Biochemist: How does a small helical binder grip a site where oily and aromatic side chains, many on loops, lie among positive charges? The target is a cytoplasmic protein from Actinomycetes, or possibly one domain of it.

Target sequence: MSAAGDRLQDTARRAALALPDVSHGYPFTPGLDVYKVAGKVFLIVTEDPDEQIITVKCEPEHARAQERGHASITPGRYLDKRHWISLGPGPGITERLVTDAVEDSYDLVAGQLPRRDRPSVR

Starting binder sequence: SKRAKLVKKLRKKADKAMKKFRALYAKADKESKKIKKLVDLIIRNKFAFLELMNNADKDENVKKAQKALKKVQKNLKKLEAAVKAQ

Modelled complex:
């Protein structure tokens, strides 16, 4: 557990909760806080003190670029590694990068909903 | 419709499987390498199931979701055995 890991995860939670129609909970274990829009996952906060990460959906080409550009961004845990990345604390992992990653994931997931089921504009 | 009934049945089976998973996890030795591996596999296959069910308007995805759920159920049996043996 580290202060940087705490800041990363707090940033991700705040970004997610600022978005419309978000729910979250612990559907598997007490250590996996899963954020959903219309029942679809867009953010996982892994509360393991030895592996403080978040996992978000990401366009495959952008995901590869993020993995190349940041040592602490890796292919997503638990999910399709082409479309999901995990972010840990590290050089260049700023609050803006984390917030953008959460919002982009939300937009990707919300865009997959039928139009009438999509949240109101943010 | 026939697909809609199958989708509802699969969701119900998945909910039952996850209830059993949480009960087993509460009793499990969280430091066991074998249990950690089984837990990760169950979680991975359940997420695969959810993603496929989000696209259940196609029969192929429903068939793949059913296979993912069977993997969840298979690994749940292994987890149960591991918990009893600890």
């Amino acid at each position: 557990m580290s202060a940087a890991g705490d800041r990363l995860q707090d940033t991700a939670r705040r970004a997610a909760l600022a978005l419309p129609d978000v729910s979250h909970g612990y559907p598997f274990t007490p250590g996996l806080d899963v954020y959903k829009v219309a029942g679809k996952v867009f953010l996982i906060v892994t509360e393991d003190p030895d592996e403080q990460i978040i996992t978000v959906k990401c366009e495959p080409e952008h995901a590869r670029a993020q993995e190349r550009g940041h040592a602490s961004i890796t292919p997503g845990r638990y999910l399709d590694k082409r479309h999901w990345i995990s972010l840990g604390p590290g050089p260049g992992i700023t609050e803006r990068l984390v917030t953008d990653a959460v919002e982009d994931s939300y937009d990707l997931v919300a865009g997959q909903l039928p139009r009438r089921d999509r949240p109101s504009v943010r | 419709s026939k697909r809609a009934k199958l989708v509802k049945k699969l969701r119900k089976k998945a909910d039952k499987a996850m209830k059993k998973f949480r009960a087993l996890y509460a009793k499990a030795d969280k430091e066991s390498k074998k249990i950690k591996k089984l837990v990760d596999l169950i979680i991975r296959n359940k997420f695969a199931f959810l993603e496929l069910m989000n696209n259940a308007d196609k029969d192929e995805n429903v068939k793949k979701a059913q296979k993912a759920l069977k993997k969840v159920q298979k690994n749940l049996k292994k987890l149960e055995a591991a918990v009893k043996a600890q």

Structural biologist: All structures and binding changes here are computed, not measured. The binder's first helix lies along the target loop from Pro27 to Pro30. Its second helix also meets target Phe28 and reaches Arg77, Tyr78, Leu79 and nearby strands.

Biochemist: The first trial puts leucine in place of both Phe21 and Asp40 in the binder. What happens?

Structural biologist: Predicted affinity is essentially unchanged, so the start remains the running best. On the first helix, Leu21 keeps target Thr29 but loses Phe28, which binder Arg22 now touches. On the second, Leu40 trades a salt bridge to target Arg77 for packing against Arg77 and Tyr78. Gains may offset losses.

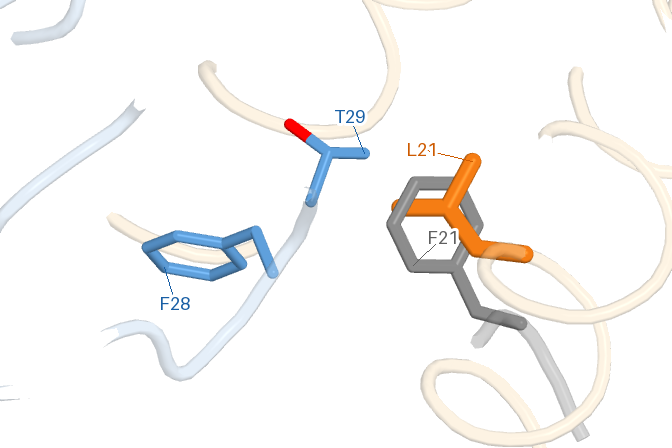
Leucine (orange) in place of binder Phe21 (gray), with target Phe28 and Thr29 in blue. These views use one predicted model apiece and draw its polar contacts as dashes; a bond that most other predictions lack is treated as absent in the text.

Biochemist: What about phenylalanine in place of Arg22, leucine in place of Val39 and tryptophan in place of Phe47?

Structural biologist: Predicted affinity falls sharply, and the binder cannot be reliably placed. Arg22 ordinarily hydrogen-bonds to the backbone of target Pro27, Val39 grazes Thr29, and Phe47 nestles among target Phe28, Val41, Ile44, Tyr78 and Leu79. Losing the hydrogen bond or crowding that hydrophobic patch could be responsible.

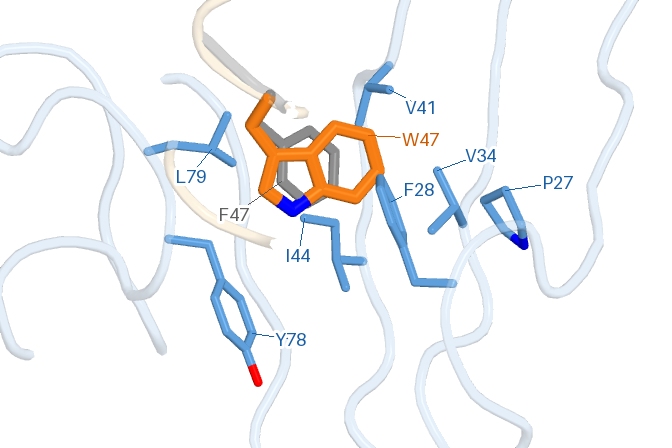
Tryptophan in place of Phe47, overlaid on the earlier pose near target Phe28, Ile44, Tyr78 and Leu79.

Biochemist: And valine in place of Met18, tyrosine in place of Phe21 and threonine in place of Arg22?

Structural biologist: The calculation strongly disfavors them and gives no dependable pose. The original residues line the first helix against target Pro27, Phe28 and Thr29. Valine and threonine are short and branch near the backbone, so they may sacrifice both reach and helix stability.

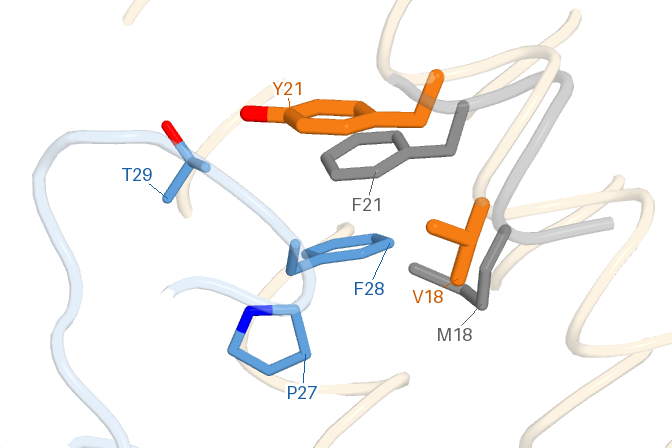
Tyrosine in place of Phe21 and valine in place of Met18, with target Pro27, Phe28 and Thr29.

Biochemist: How about phenylalanine in place of Met18, glutamine in place of Tyr25 and aspartate in place of Glu51?

Structural biologist: They are predicted to diminish binding greatly, leaving the new contacts uncertain. In the running best, Met18 meets target Phe28, Tyr25 covers Thr29 and Pro30, and Glu51 skims Lys57 and Trp84. Aromatic rings stack well on proline, so losing Tyr25 is one plausible cost.

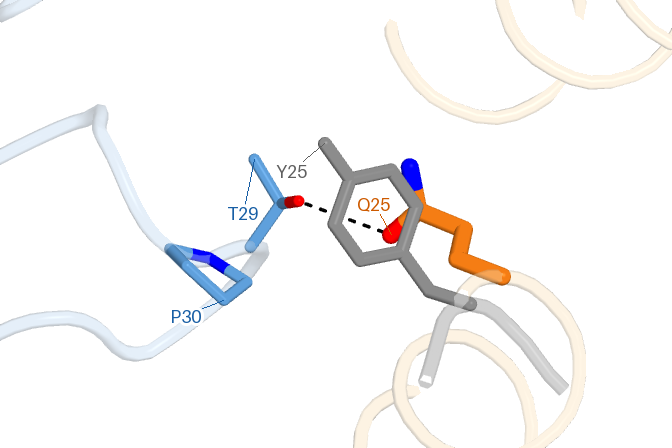
Glutamine in place of Tyr25, with target Thr29 and Pro30.

Biochemist: What comes of tryptophan in place of Phe21 with asparagine in place of Glu51?

Structural biologist: Predicted affinity drops steeply, and no clear arrangement emerges. Tryptophan may be too bulky against target Phe28 and Thr29, while asparagine removes a negative charge near target Lys57.

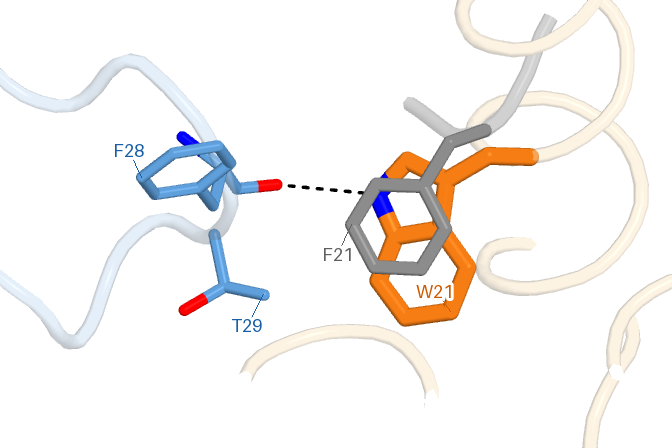
Tryptophan in place of Phe21, with target Phe28 and Thr29.

Biochemist: And histidine in place of Tyr25 with tryptophan in place of Arg44?

Structural biologist: This pair is heavily disfavored by the calculation, with the docking unresolved. Histidine might cover target Thr29 and Pro30 less fully, and rigid tryptophan might not fit where the flexible arginine rests on target Tyr78.

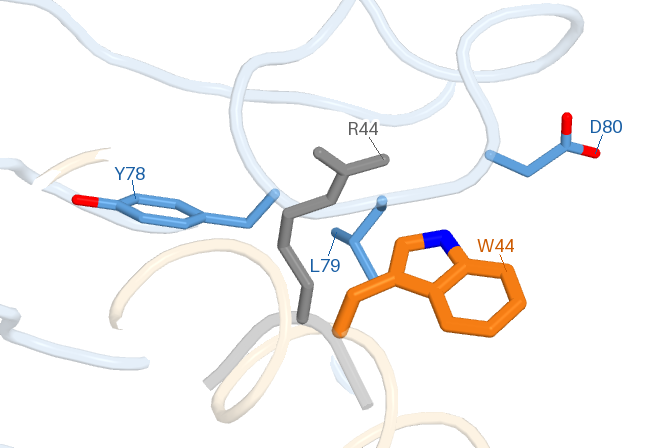
Tryptophan in place of Arg44, with target Tyr78, Leu79 and Asp80.

Biochemist: What about tyrosine in place of Met18 and lysine in place of Arg22?

Structural biologist: Predicted affinity falls, and the pose is uncertain. Tyrosine may adapt to target Phe28 less readily than methionine, and lysine, despite keeping the charge, may miss arginine's hydrogen bond to the Pro27 backbone.

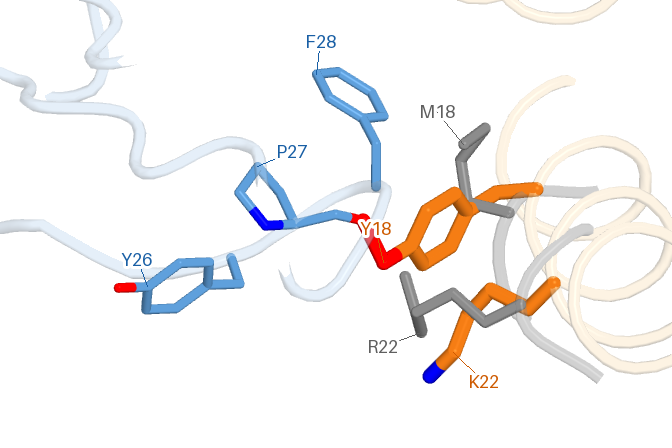
Tyrosine in place of Met18 and lysine in place of Arg22, with target Tyr26, Pro27 and Phe28.

Biochemist: How does histidine in place of Asn55 fare with proline in place of Ala56?

Structural biologist: The pair is predicted to boost binding and joins the running best. Neither original loop residue touches the target consistently. His55 now brushes target Gln112, Pro56 has no stable partner, and neighboring Asn54 gains a backbone hydrogen bond with target Lys40. Proline may stiffen the loop helpfully, but the substitutions' effects cannot be separated.

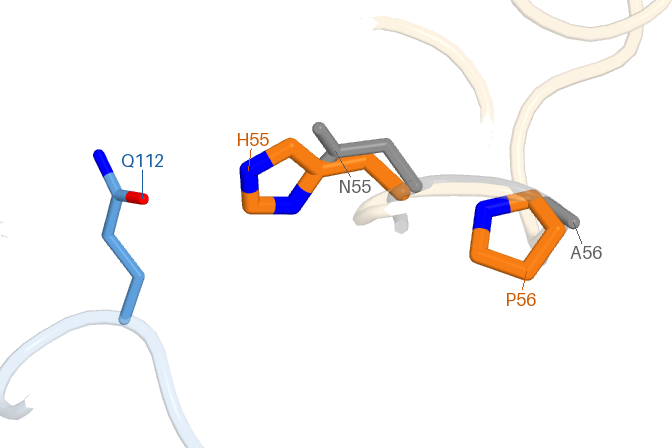
Histidine in place of Asn55 and proline in place of Ala56, with target Gln112.

Biochemist: From there, what about valine in place of Met18 and leucine in place of Arg44?

Structural biologist: Computed affinity falls a long way, with no trustworthy placement. The long original side chains reach target Phe28 and Tyr78, respectively, and shorter, branched ones may fit those rings poorly.

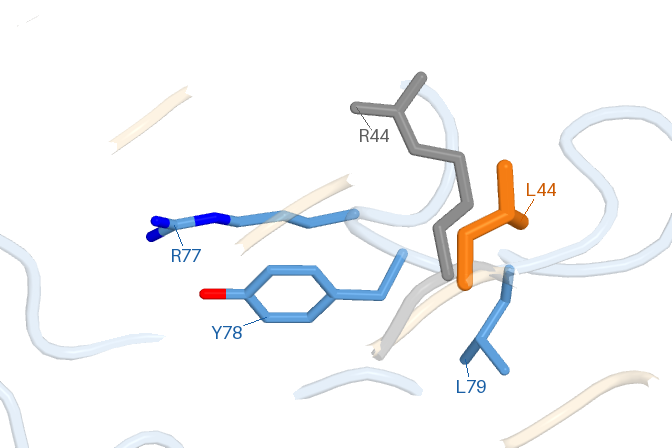
Leucine in place of Arg44, with target Arg77, Tyr78 and Leu79.

Biochemist: And alanine in place of Asp40 with methionine in place of Ile43?

Structural biologist: A large loss of binding is predicted, and the new geometry is unclear. Alanine cannot form the salt bridge to target Arg77. Methionine may also fit less snugly than isoleucine among target Phe28, Leu32 and Tyr78. Since the first trial tolerates losing that bridge, charge alone is an unconvincing explanation.

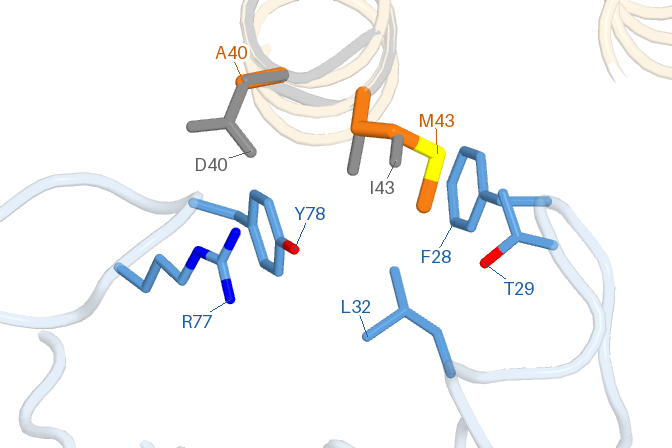
Methionine in place of Ile43 and alanine in place of Asp40, overlaid on the earlier pose near target Phe28, Leu32, Arg77 and Tyr78.

Biochemist: What of tyrosine in place of both Met18 and Glu51, plus glutamine in place of Asn54?

Structural biologist: The calculation strongly disfavors the set and settles on no reliable complex. In the running best, Met18 touches target Phe28, Glu51 forms a salt bridge with target Lys57, and Asn54 packs and hydrogen-bonds with target Lys40. Added bulk or the lost charge could disrupt these pairings.

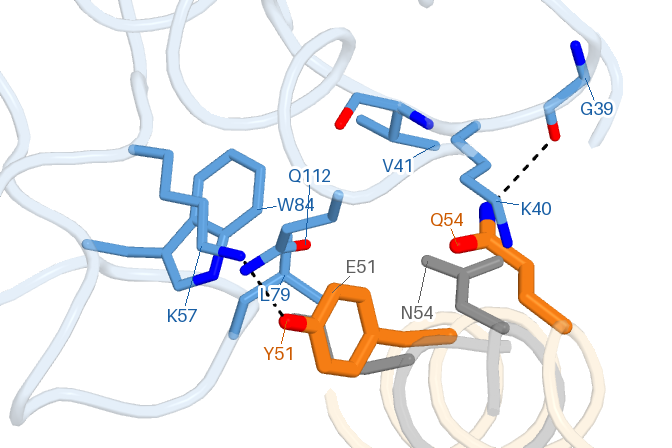
Tyrosine in place of Glu51 and glutamine in place of Asn54, with target Lys40, Lys57 and Trp84.

Biochemist: And phenylalanine in place of Leu50 with tyrosine in place of His55?

Structural biologist: Predicted affinity falls sharply. Phe50 presses against target Phe28, which leucine only skims, and Tyr55 grazes Gln112 as histidine does. Binder Arg22 gains a hydrogen bond to the target's Tyr26 backbone, but Asn54 loses its backbone bond with Lys40. That loss may matter, and added contacts evidently need not improve a design.

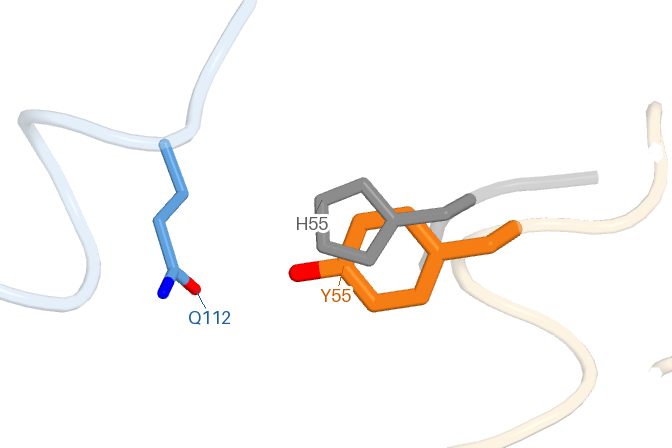
Tyrosine in place of His55, with target Gln112.

Biochemist: What happens with lysine in place of Ala26 and leucine in place of Phe47?

Structural biologist: Predicted affinity rises, and both are carried forward. Position 26, on the first helix, has no lasting target contact either way. Leu47 gives up target Val41 but retains Phe28, Ile44, Tyr78 and Leu79. A smaller hydrophobic group may settle more comfortably there, although Lys26 could contribute indirectly.

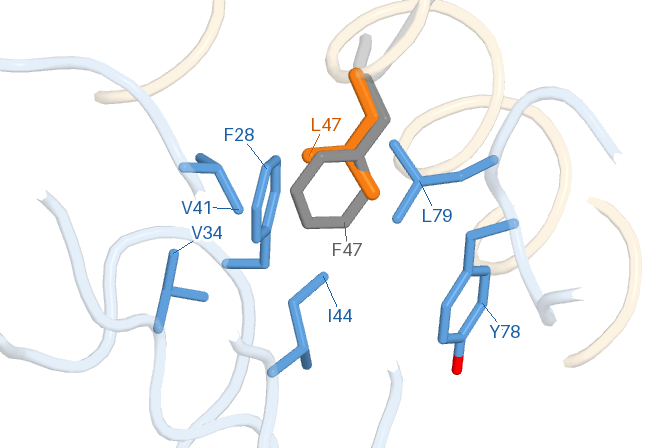
Leucine in place of Phe47, with target Phe28, Val41, Ile44, Tyr78 and Leu79.

Biochemist: How about asparagine in place of Phe21 and aspartate in place of Glu31?

Structural biologist: They are predicted to diminish binding. Asn21 exchanges packing against target Phe28 and Thr29 for a hydrogen bond to the Phe28 backbone. Loop position 31 has no consistent target partner before or after. The bond may not repay the lost packing here.

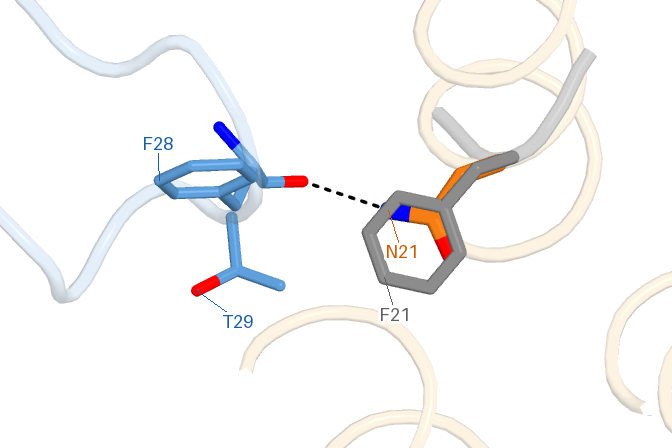
Asparagine in place of Phe21, with target Phe28 and Thr29.

Biochemist: And asparagine in place of Phe21 with threonine in place of Lys27?

Structural biologist: That is also disfavored by the calculation. Asn21 makes the same exchange, and neither residue at binder position 27 steadily engages the target. Threonine could additionally weaken the first helix.

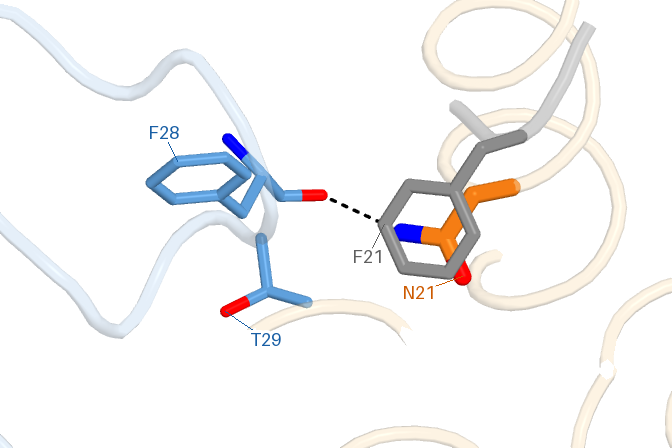
Asparagine in place of Phe21, beside target Phe28 and Thr29.

Biochemist: What about asparagine in place of Phe21, proline in place of Lys33 and aspartate in place of Leu50?

Structural biologist: The calculation favors this combination, which becomes the running best. Asn21 again bonds to the target's Phe28 backbone, while binder Arg22 adds packing against target Pro27, and Asp40 against target Tyr78. Positions 33 and 50, on the second helix, lack steady target contacts before and after. They may adjust the helix or its seating, but the contacts do not establish why Asn21 fares differently in their company.

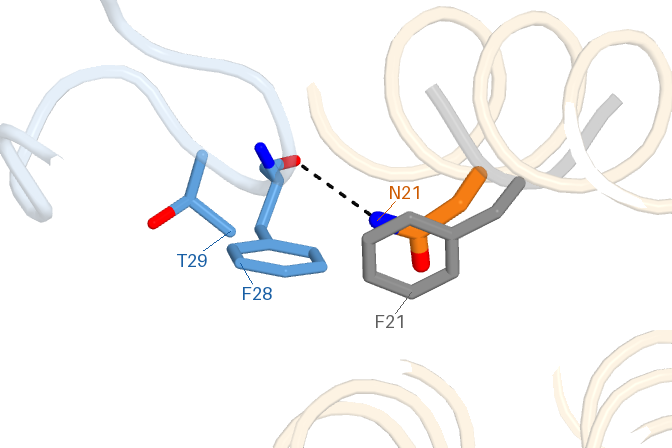
Asparagine in place of Phe21, near target Phe28 and Thr29.

Biochemist: Which design is best overall?

Structural biologist: That one, with predicted binding far better than the start and a confidently modelled interface. It carries Asn21, Lys26, Pro33, Leu47, Asp50, His55 and Pro56.

Final sequence: SKRAKLVKKLRKKADKAMKKNRALYKKADKESPKIKKLVDLIIRNKLAFDELMNHPDKDENVKKAQKALKKVQKNLKKLEAAVKAQ

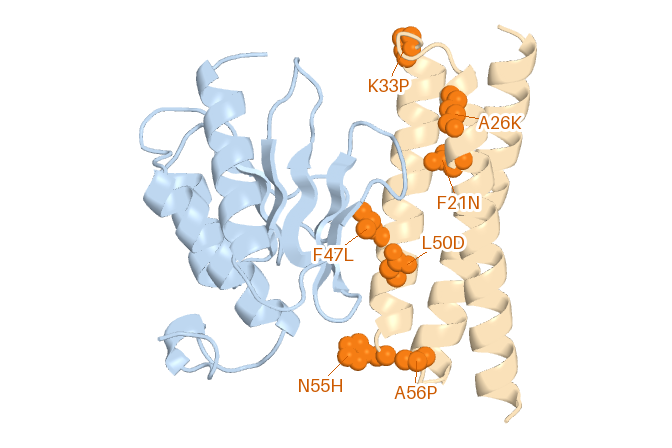
The final complex, with the target pale blue, the binder pale orange and side chains that differ from the start as orange spheres.

Biochemist: So what does this target want from a binder?

Structural biologist: The predictions favor moderately sized hydrophobic side chains around target Phe28 and Tyr78. Binder Ile43 and Leu47 touch both rings, Met18 and the long chain of Lys46 flank Phe28, and Arg44 lies against Tyr78. An aromatic Tyr25 covers target Thr29 and Pro30.

Around that center they favor polar partners: Arg22 bonding to the target's Pro27 backbone, Asn54 against target Lys40, and Asp40 pairing with target Arg77, though that bridge appears replaceable. His55 and Pro56 are favored as a pair, Leu47 alongside Lys26, and Asn21 only alongside Pro33 and Asp50.

They disfavor combinations that put tryptophan at binder positions 21, 44 or 47, phenylalanine at 50 with tyrosine at 55, or replacements at Met18, Arg22, Tyr25, Ile43 or Glu51. Because every trial changes several residues, these cautions apply to the combinations and only tentatively to any single substitution.